Researcher: The target is a phasin family protein from Geminicoccus, possibly just one domain of it. The site lies on its helices, and the binder is a 63-residue minibinder.

The target sequence: MDGSNQLLTWWHAWLRLPLTLSAESLRFASRRCTAHADNMAALATCTSVREAAELQSAFTQRMLADYRDEAELLMREASEAVPSSRAA

The starting design: SRKARELAELFVALEANLIKAEGIVQRTKREGPTDDLDRQLEETLITIIRLYERARTVAASPD

Predicted complex (target, then binder):
Amino acid sequence: MDGSNQLLTWWHAWLRLPLTLSAESLRFASRRCTAHADNMAALATCTSVREAAELQSAFTQRMLADYRDEAELLMREASEAVPSSRAA
Amino acid sequence: SRKARELAELFVALEANLIKAEGIVQRTKREGPTDDLDRQLEETLITIIRLYERARTVAASPD
């Protein structure tokens, strides 16, 4: 790697990537807060323990999917910022 | 901020209990309901509700 390309790589990895990851982390946190607000509203409409259990199961499945999607997005963002040894 | 930190901790606890409740639901589907599984699920759901009540109180409180 020549020195000028290494500096551009460092700039991207150390300044742009942290800002991109921080912005995405804030957006994800906002989505988690909204999801919990929606879950509270759904629980307020339940009339039985069985209904509540079913709604919490569905919410948990969506929650796990959201975490999986976020992990994939973050891995994609990190991959694009730094050429990875994973190509080996 | 202390308020933001407490809410984050409550959300972590909520999500842990949601995963626990899902585990109980899946065991009940595989093994059939038992009094013990039903009691564990009810206790976990009550904990989730209490954590949401706490989060609501913290969100509404002044610093």
């Amino acid at each position: 790697m020549d020195g000028s390309n290494q500096l551009l790589t460092w700039w991207h990895a150390w300044l742009r990537l942290p800002l991109t990851l921080s912005a995405e982390s804030l957006r994800f946190a906002s989505r988690r807060c909204t999801a919990h607000a929606d879950n509270m509203a759904a629980l307020a409409t339940c009339t039985s323990v069985r209904e509540a259990a079913e709604l919490q199961s569905a919410f948990t499945q969506r929650m796990l999917a959201d975490y999986r999607d976020e992990a994939e997005l973050l891995m994609r963002e990190a991959s694009e910022a730094v050429p990875s040894s994973r190509a080996a | 901020s202390r308020k933001a930190r407490e809410l984050a901790e409550l959300f972590v606890a909520l999500e842990a209990n949601l995963i626990k409740a899902e585990g109980i639901v899946q065991r009940t589907k595989r093994e059939g309901p038992t009094d013990d599984l039903d009691r564990q699920l009810e206790e976990t759901l009550i904990t989730i509700i209490r954590l949401y009540e706490r989060a609501r109180t913290v969100a509404a409180s002044p610093d």

Modeller: Every structure and outcome here is computed, and none has been confirmed by experiment.

Researcher: Does tyrosine in place of Leu18, on the binder's first helix, undermine what the starting design does well?

Modeller: Yes, predicted binding weakens. Leu18 rests against the target's Gln56, Phe59 and Met63, with a backbone hydrogen bond to Thr60. The variant has no reliable pose, perhaps because the ring fits poorly there.

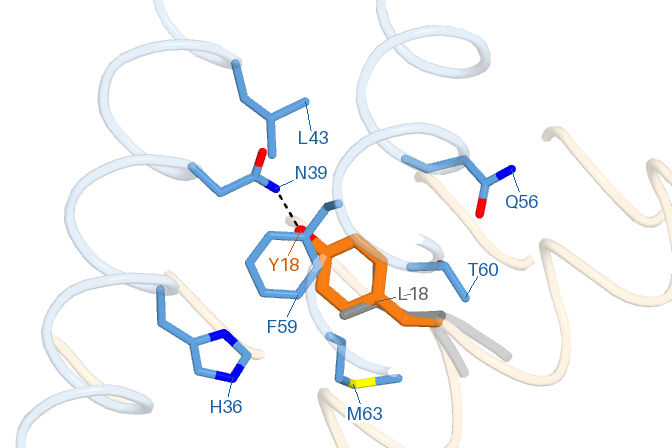
Tyrosine (orange) in place of Leu18 (gray), with target residues including Gln56, Phe59 and Met63 in blue. Each close-up shows one of several predicted models, with close polar atoms joined by dashes; the text goes by what most predictions agree on, which may be fewer bonds.

Researcher: How does aspartate in place of Phe11, with phenylalanine in place of Tyr52, rank against the working design?

Modeller: Far below it in predicted binding. Phe11 lies against target Cys33 and His36. Tyr52, on the second helix, hydrogen-bonds to target His36 and Asn39 and touches Met40 and Leu43. The variant cannot be placed with confidence, and either the added charge or the missing hydroxyl could be responsible.

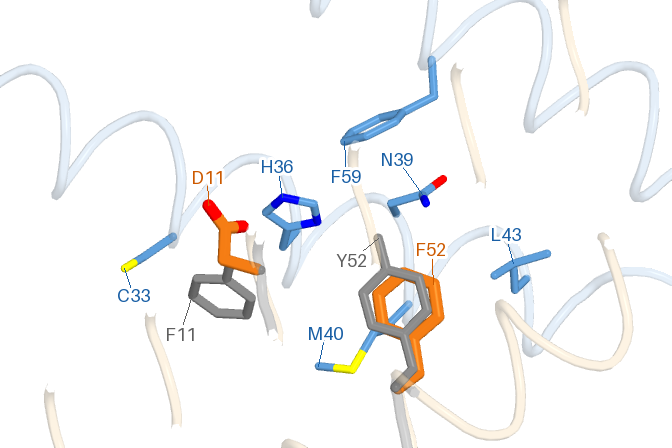
Aspartate in place of Phe11 and phenylalanine in place of Tyr52, overlaid on the earlier pose near target Cys33, His36 and Asn39.

Researcher: Would glutamate in place of Gln40, with histidine in place of Tyr52, disrupt binding?

Modeller: Yes, severely, according to the prediction, and the pose becomes uncertain. Binder Gln40 has no steady target contact, so suspicion falls on histidine's shorter reach, although this step cannot separate the two.

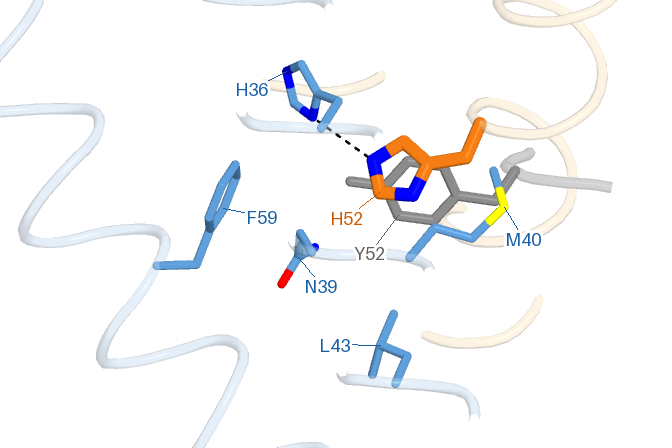
Histidine in place of Tyr52, near target His36, Asn39, Met40 and Leu43.

Researcher: What does phenylalanine in place of Glu15, with alanine in place of Leu45, do to binding?

Modeller: It greatly weakens modelled binding, leaving no dependable pose. Phenylalanine cannot make Glu15's hydrogen bonds to target His36 and Tyr67, and alanine shortens a side chain that meets target Ala53 and Gln56. Either loss may matter.

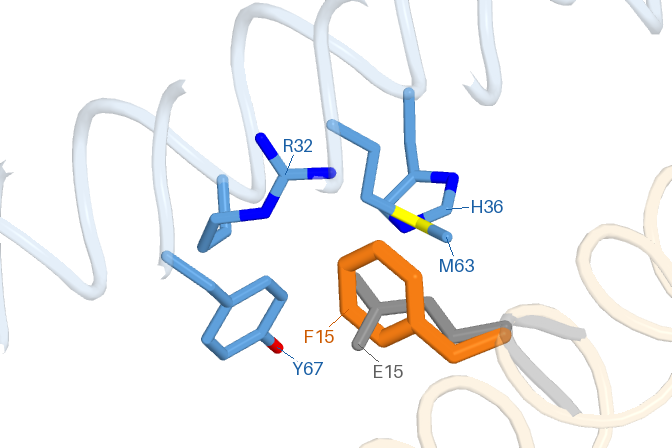
Phenylalanine in place of Glu15, overlaid on the earlier pose near target His36, Met63 and Tyr67.

Researcher: What affinity change is expected from alanine in place of Val12 and leucine in place of Ala21?

Modeller: A predicted increase, so both enter the working design. Position 12 has no steady contact before or after. Leu21 reaches target Gln56, which alanine does not, so added packing is a plausible cause. Binder Leu18 also gains packing against target Thr60, while Leu45 shifts from target Ala53 and Gln56 to Val49.

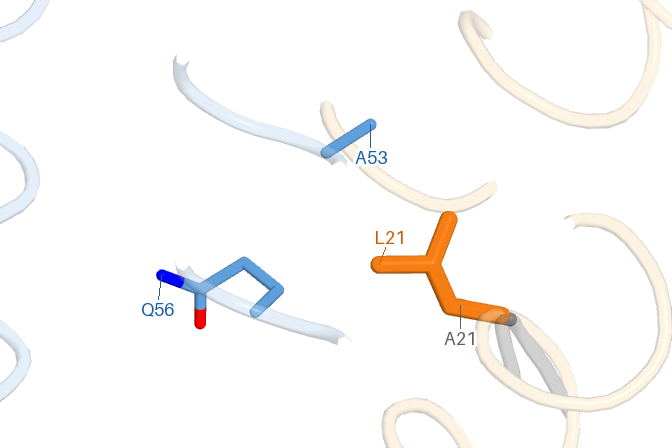
Leucine in place of Ala21, near target Ala53 and Gln56.

Researcher: Does asparagine in place of Leu18 undermine this working design?

Modeller: Yes, predicted binding falls sharply. Asparagine hydrogen-bonds to target Gln56 and still touches Phe59 and Thr60, but loses the packing against Gln56 and Met63. The new bond apparently cannot make up for leucine's nonpolar fit.

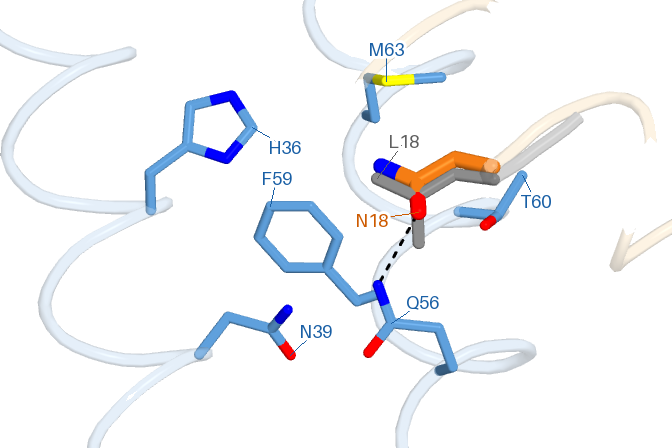
Asparagine in place of Leu18, near target Gln56, Phe59, Thr60 and Met63.

Researcher: Where does histidine in place of Leu18, with tyrosine in place of Glu42, rank?

Modeller: Below the working design in computed binding. Histidine gains hydrogen bonds to target Asn39 and Gln56 but loses Met63, and binder Ile19 loses target Leu64. Tyr42 settles against target Val49, which glutamate only grazes. Each mutation's share is unknown.

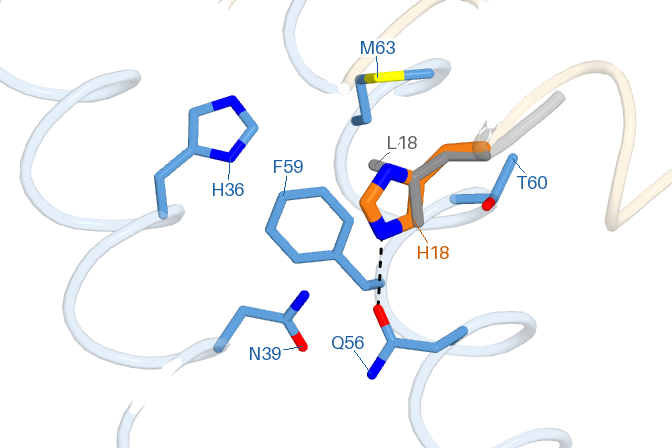
Histidine in place of Leu18, near target Asn39, Gln56 and Phe59.

Researcher: Would threonine in place of Ile19 and serine in place of Leu21 disrupt binding?

Modeller: Yes, the predicted loss is large, with no trustworthy pose. Ile19 covers target Met63 and Leu64, and Leu21 meets target Gln56. Smaller, polar side chains probably give up that packing along the first helix.

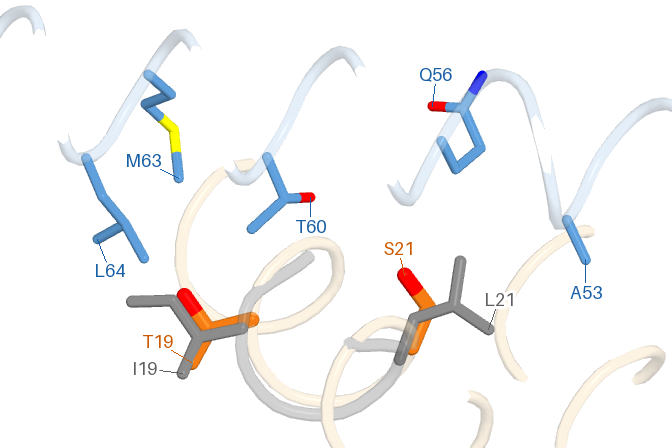
Threonine in place of Ile19 and serine in place of Leu21, near target Gln56, Met63 and Leu64.

Researcher: What do alanine in place of Leu18 and asparagine in place of Tyr52 do?

Modeller: They weaken predicted binding. Ala18 keeps the backbone bond but packs only against target Phe59. Asn52 touches only target Met40, without tyrosine's hydrogen bonds. New contacts from binder Leu14 and Ile48 do not appear to compensate.

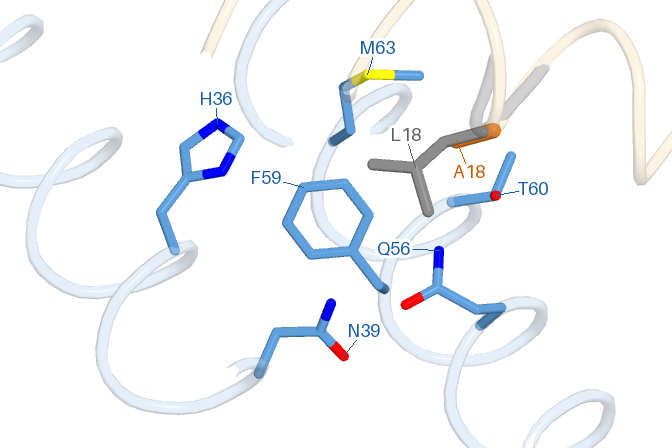
Alanine in place of Leu18, near target Gln56, Phe59 and Thr60.

Researcher: How is affinity expected to change with methionine in place of Leu18?

Modeller: It is expected to decrease. Methionine keeps target Phe59 and reaches His36, but stops packing against Gln56, Thr60 and Met63. Binder Glu15 also loses its packing against target His36. Since methionine is nonpolar too, shape seems to count here.

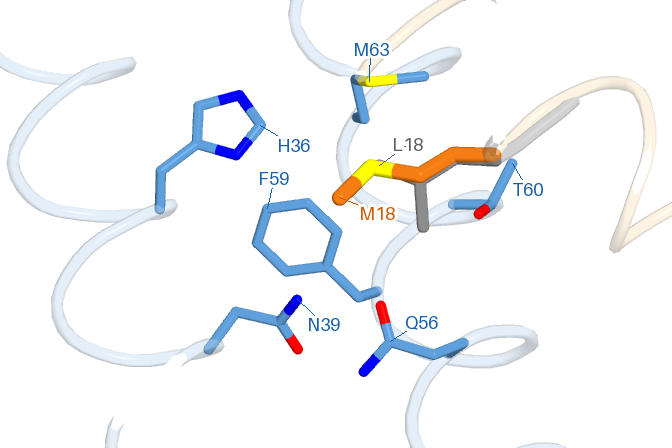
Methionine in place of Leu18, near target His36, Phe59 and Thr60.

Researcher: Does threonine in place of Leu18 undermine the working design?

Modeller: Yes, modelled binding is far weaker, and no clear pose emerges. Threonine is shorter, polar and branched next to the backbone, so it probably cannot fill leucine's space beside target Phe59.

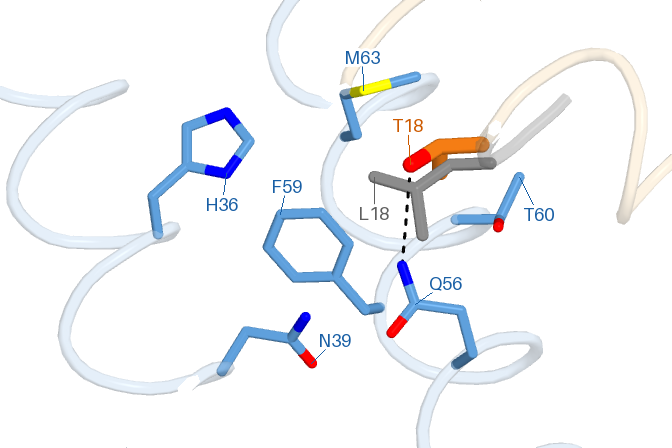
Threonine in place of Leu18, near target Gln56, Phe59 and Met63.

Researcher: How should glutamine in place of Glu15, with valine in place of Leu18, be ranked?

Modeller: Far below the working design in the predictions. Glutamine removes the charge beside target His36 and Tyr67, and valine has less reach than leucine. With the pose unresolved, contacts cannot show which matters more.

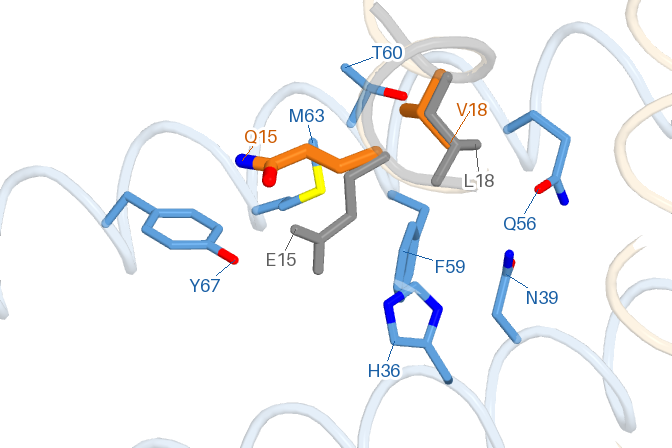
Glutamine in place of Glu15 and valine in place of Leu18, overlaid on the earlier pose near target His36, Phe59 and Tyr67.

Researcher: Would leucine in place of Glu22 and arginine in place of Gln40 disrupt binding?

Modeller: No, they enhance predicted binding, and both are kept. Glu22 hydrogen-bonds to target Ser57 and Gln61 and touches Thr60, whereas leucine lies against all three. Binder Leu21 gains target Ser57, though Leu18 loses target Met63. Arg40 makes no steady contact, which points to Leu22 without proving it. Exposed hydrogen bonds compete with water, so covering this patch may be worth more.

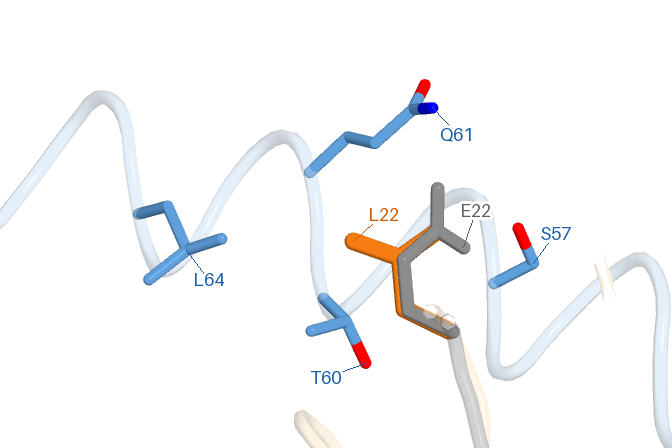
Leucine in place of Glu22, near target Ser57, Thr60 and Gln61.

Researcher: What does isoleucine in place of Phe11 do to binding?

Modeller: It strengthens computed binding and joins the working design. Isoleucine only brushes target Cys33 and His36, where the ring makes fuller contact, but binder Glu15 gains a salt bridge to target Arg32. The benefit may be indirect, with the smaller side chain letting that pair form.

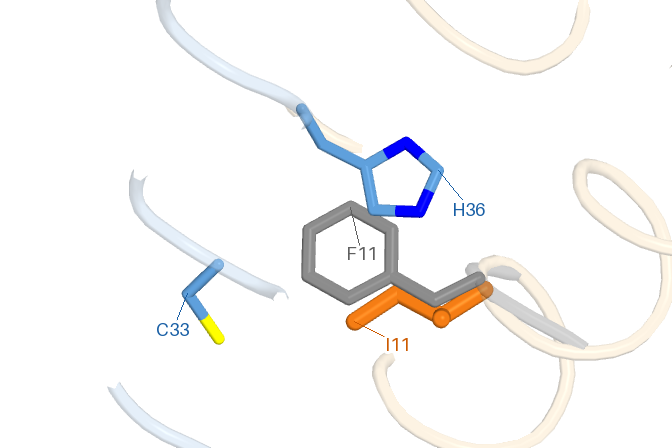
Isoleucine in place of Phe11, near target Cys33 and His36.

Researcher: What is the expected affinity change for serine in place of Lys29?

Modeller: None to speak of. Neither residue holds a steady contact with the target, and the working design keeps lysine.

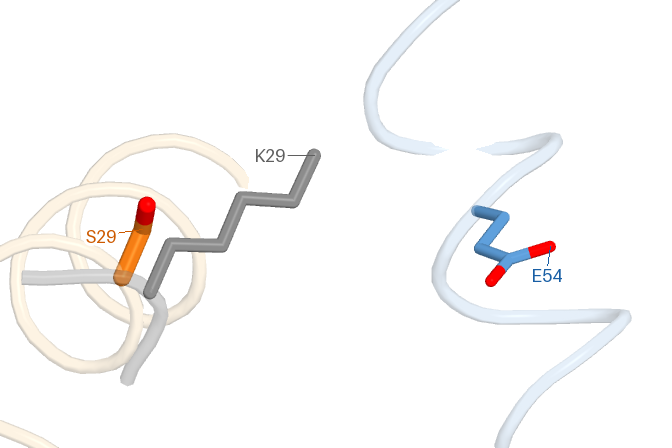
Serine in place of Lys29, with target Glu54.

Researcher: Does histidine in place of Val25 undermine the working design?

Modeller: Yes, predicted binding drops steeply. Val25 sits against target Ser57, and the variant has no reliable placement. A larger, polar ring may not fit there.

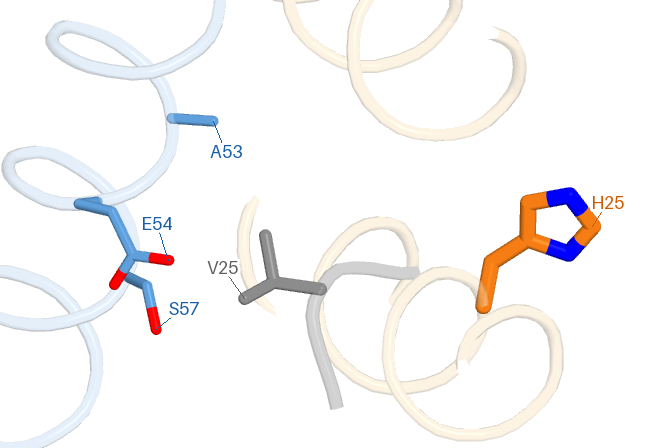
Histidine in place of Val25, overlaid on the earlier pose near target Ala53, Glu54 and Ser57.

Researcher: Which design comes out best overall?

Modeller: The one carrying Ile11, Ala12, Leu21, Leu22 and Arg40. Its predicted binding is far better than the starting design's, and its interface is modelled with confidence.

Its sequence: SRKARELAELIAALEANLIKLLGIVQRTKREGPTDDLDRRLEETLITIIRLYERARTVAASPD

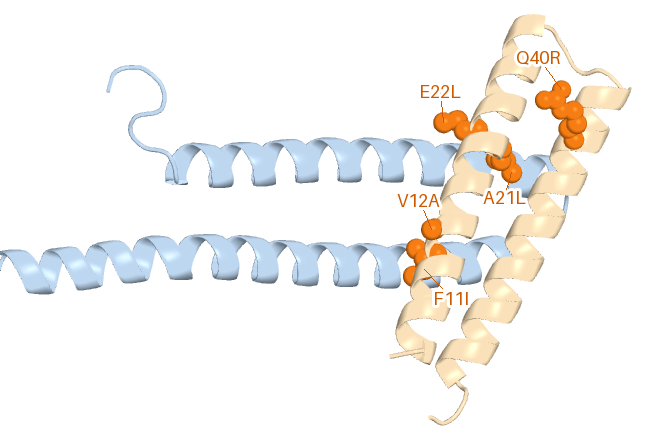
The final complex, with the target pale blue, the binder pale orange and side chains that differ from the start as orange spheres.

Researcher: What does this target want from a binder?

Modeller: The predictions favor a nonpolar strip on the binder's first helix: Leu18 against target Gln56, Phe59 and Thr60, Ile19 against Met63 and Leu64, and Leu21, Leu22 and Val25 around Ser57. On the second helix, Leu41, Glu42 and Leu45 cover the target patch formed by Val49, Ala52 and Ala53.

They also favor two polar anchors, though neither is mutated alone: Glu15, bonding to target Arg32, His36 and Tyr67, and Tyr52, bonding to target His36 and Asn39. Isoleucine is preferred over phenylalanine at binder position 11.

They argue against histidine at position 25, small polar residues at 19 and 21 together, and every replacement tried for Leu18, even those that add hydrogen bonds.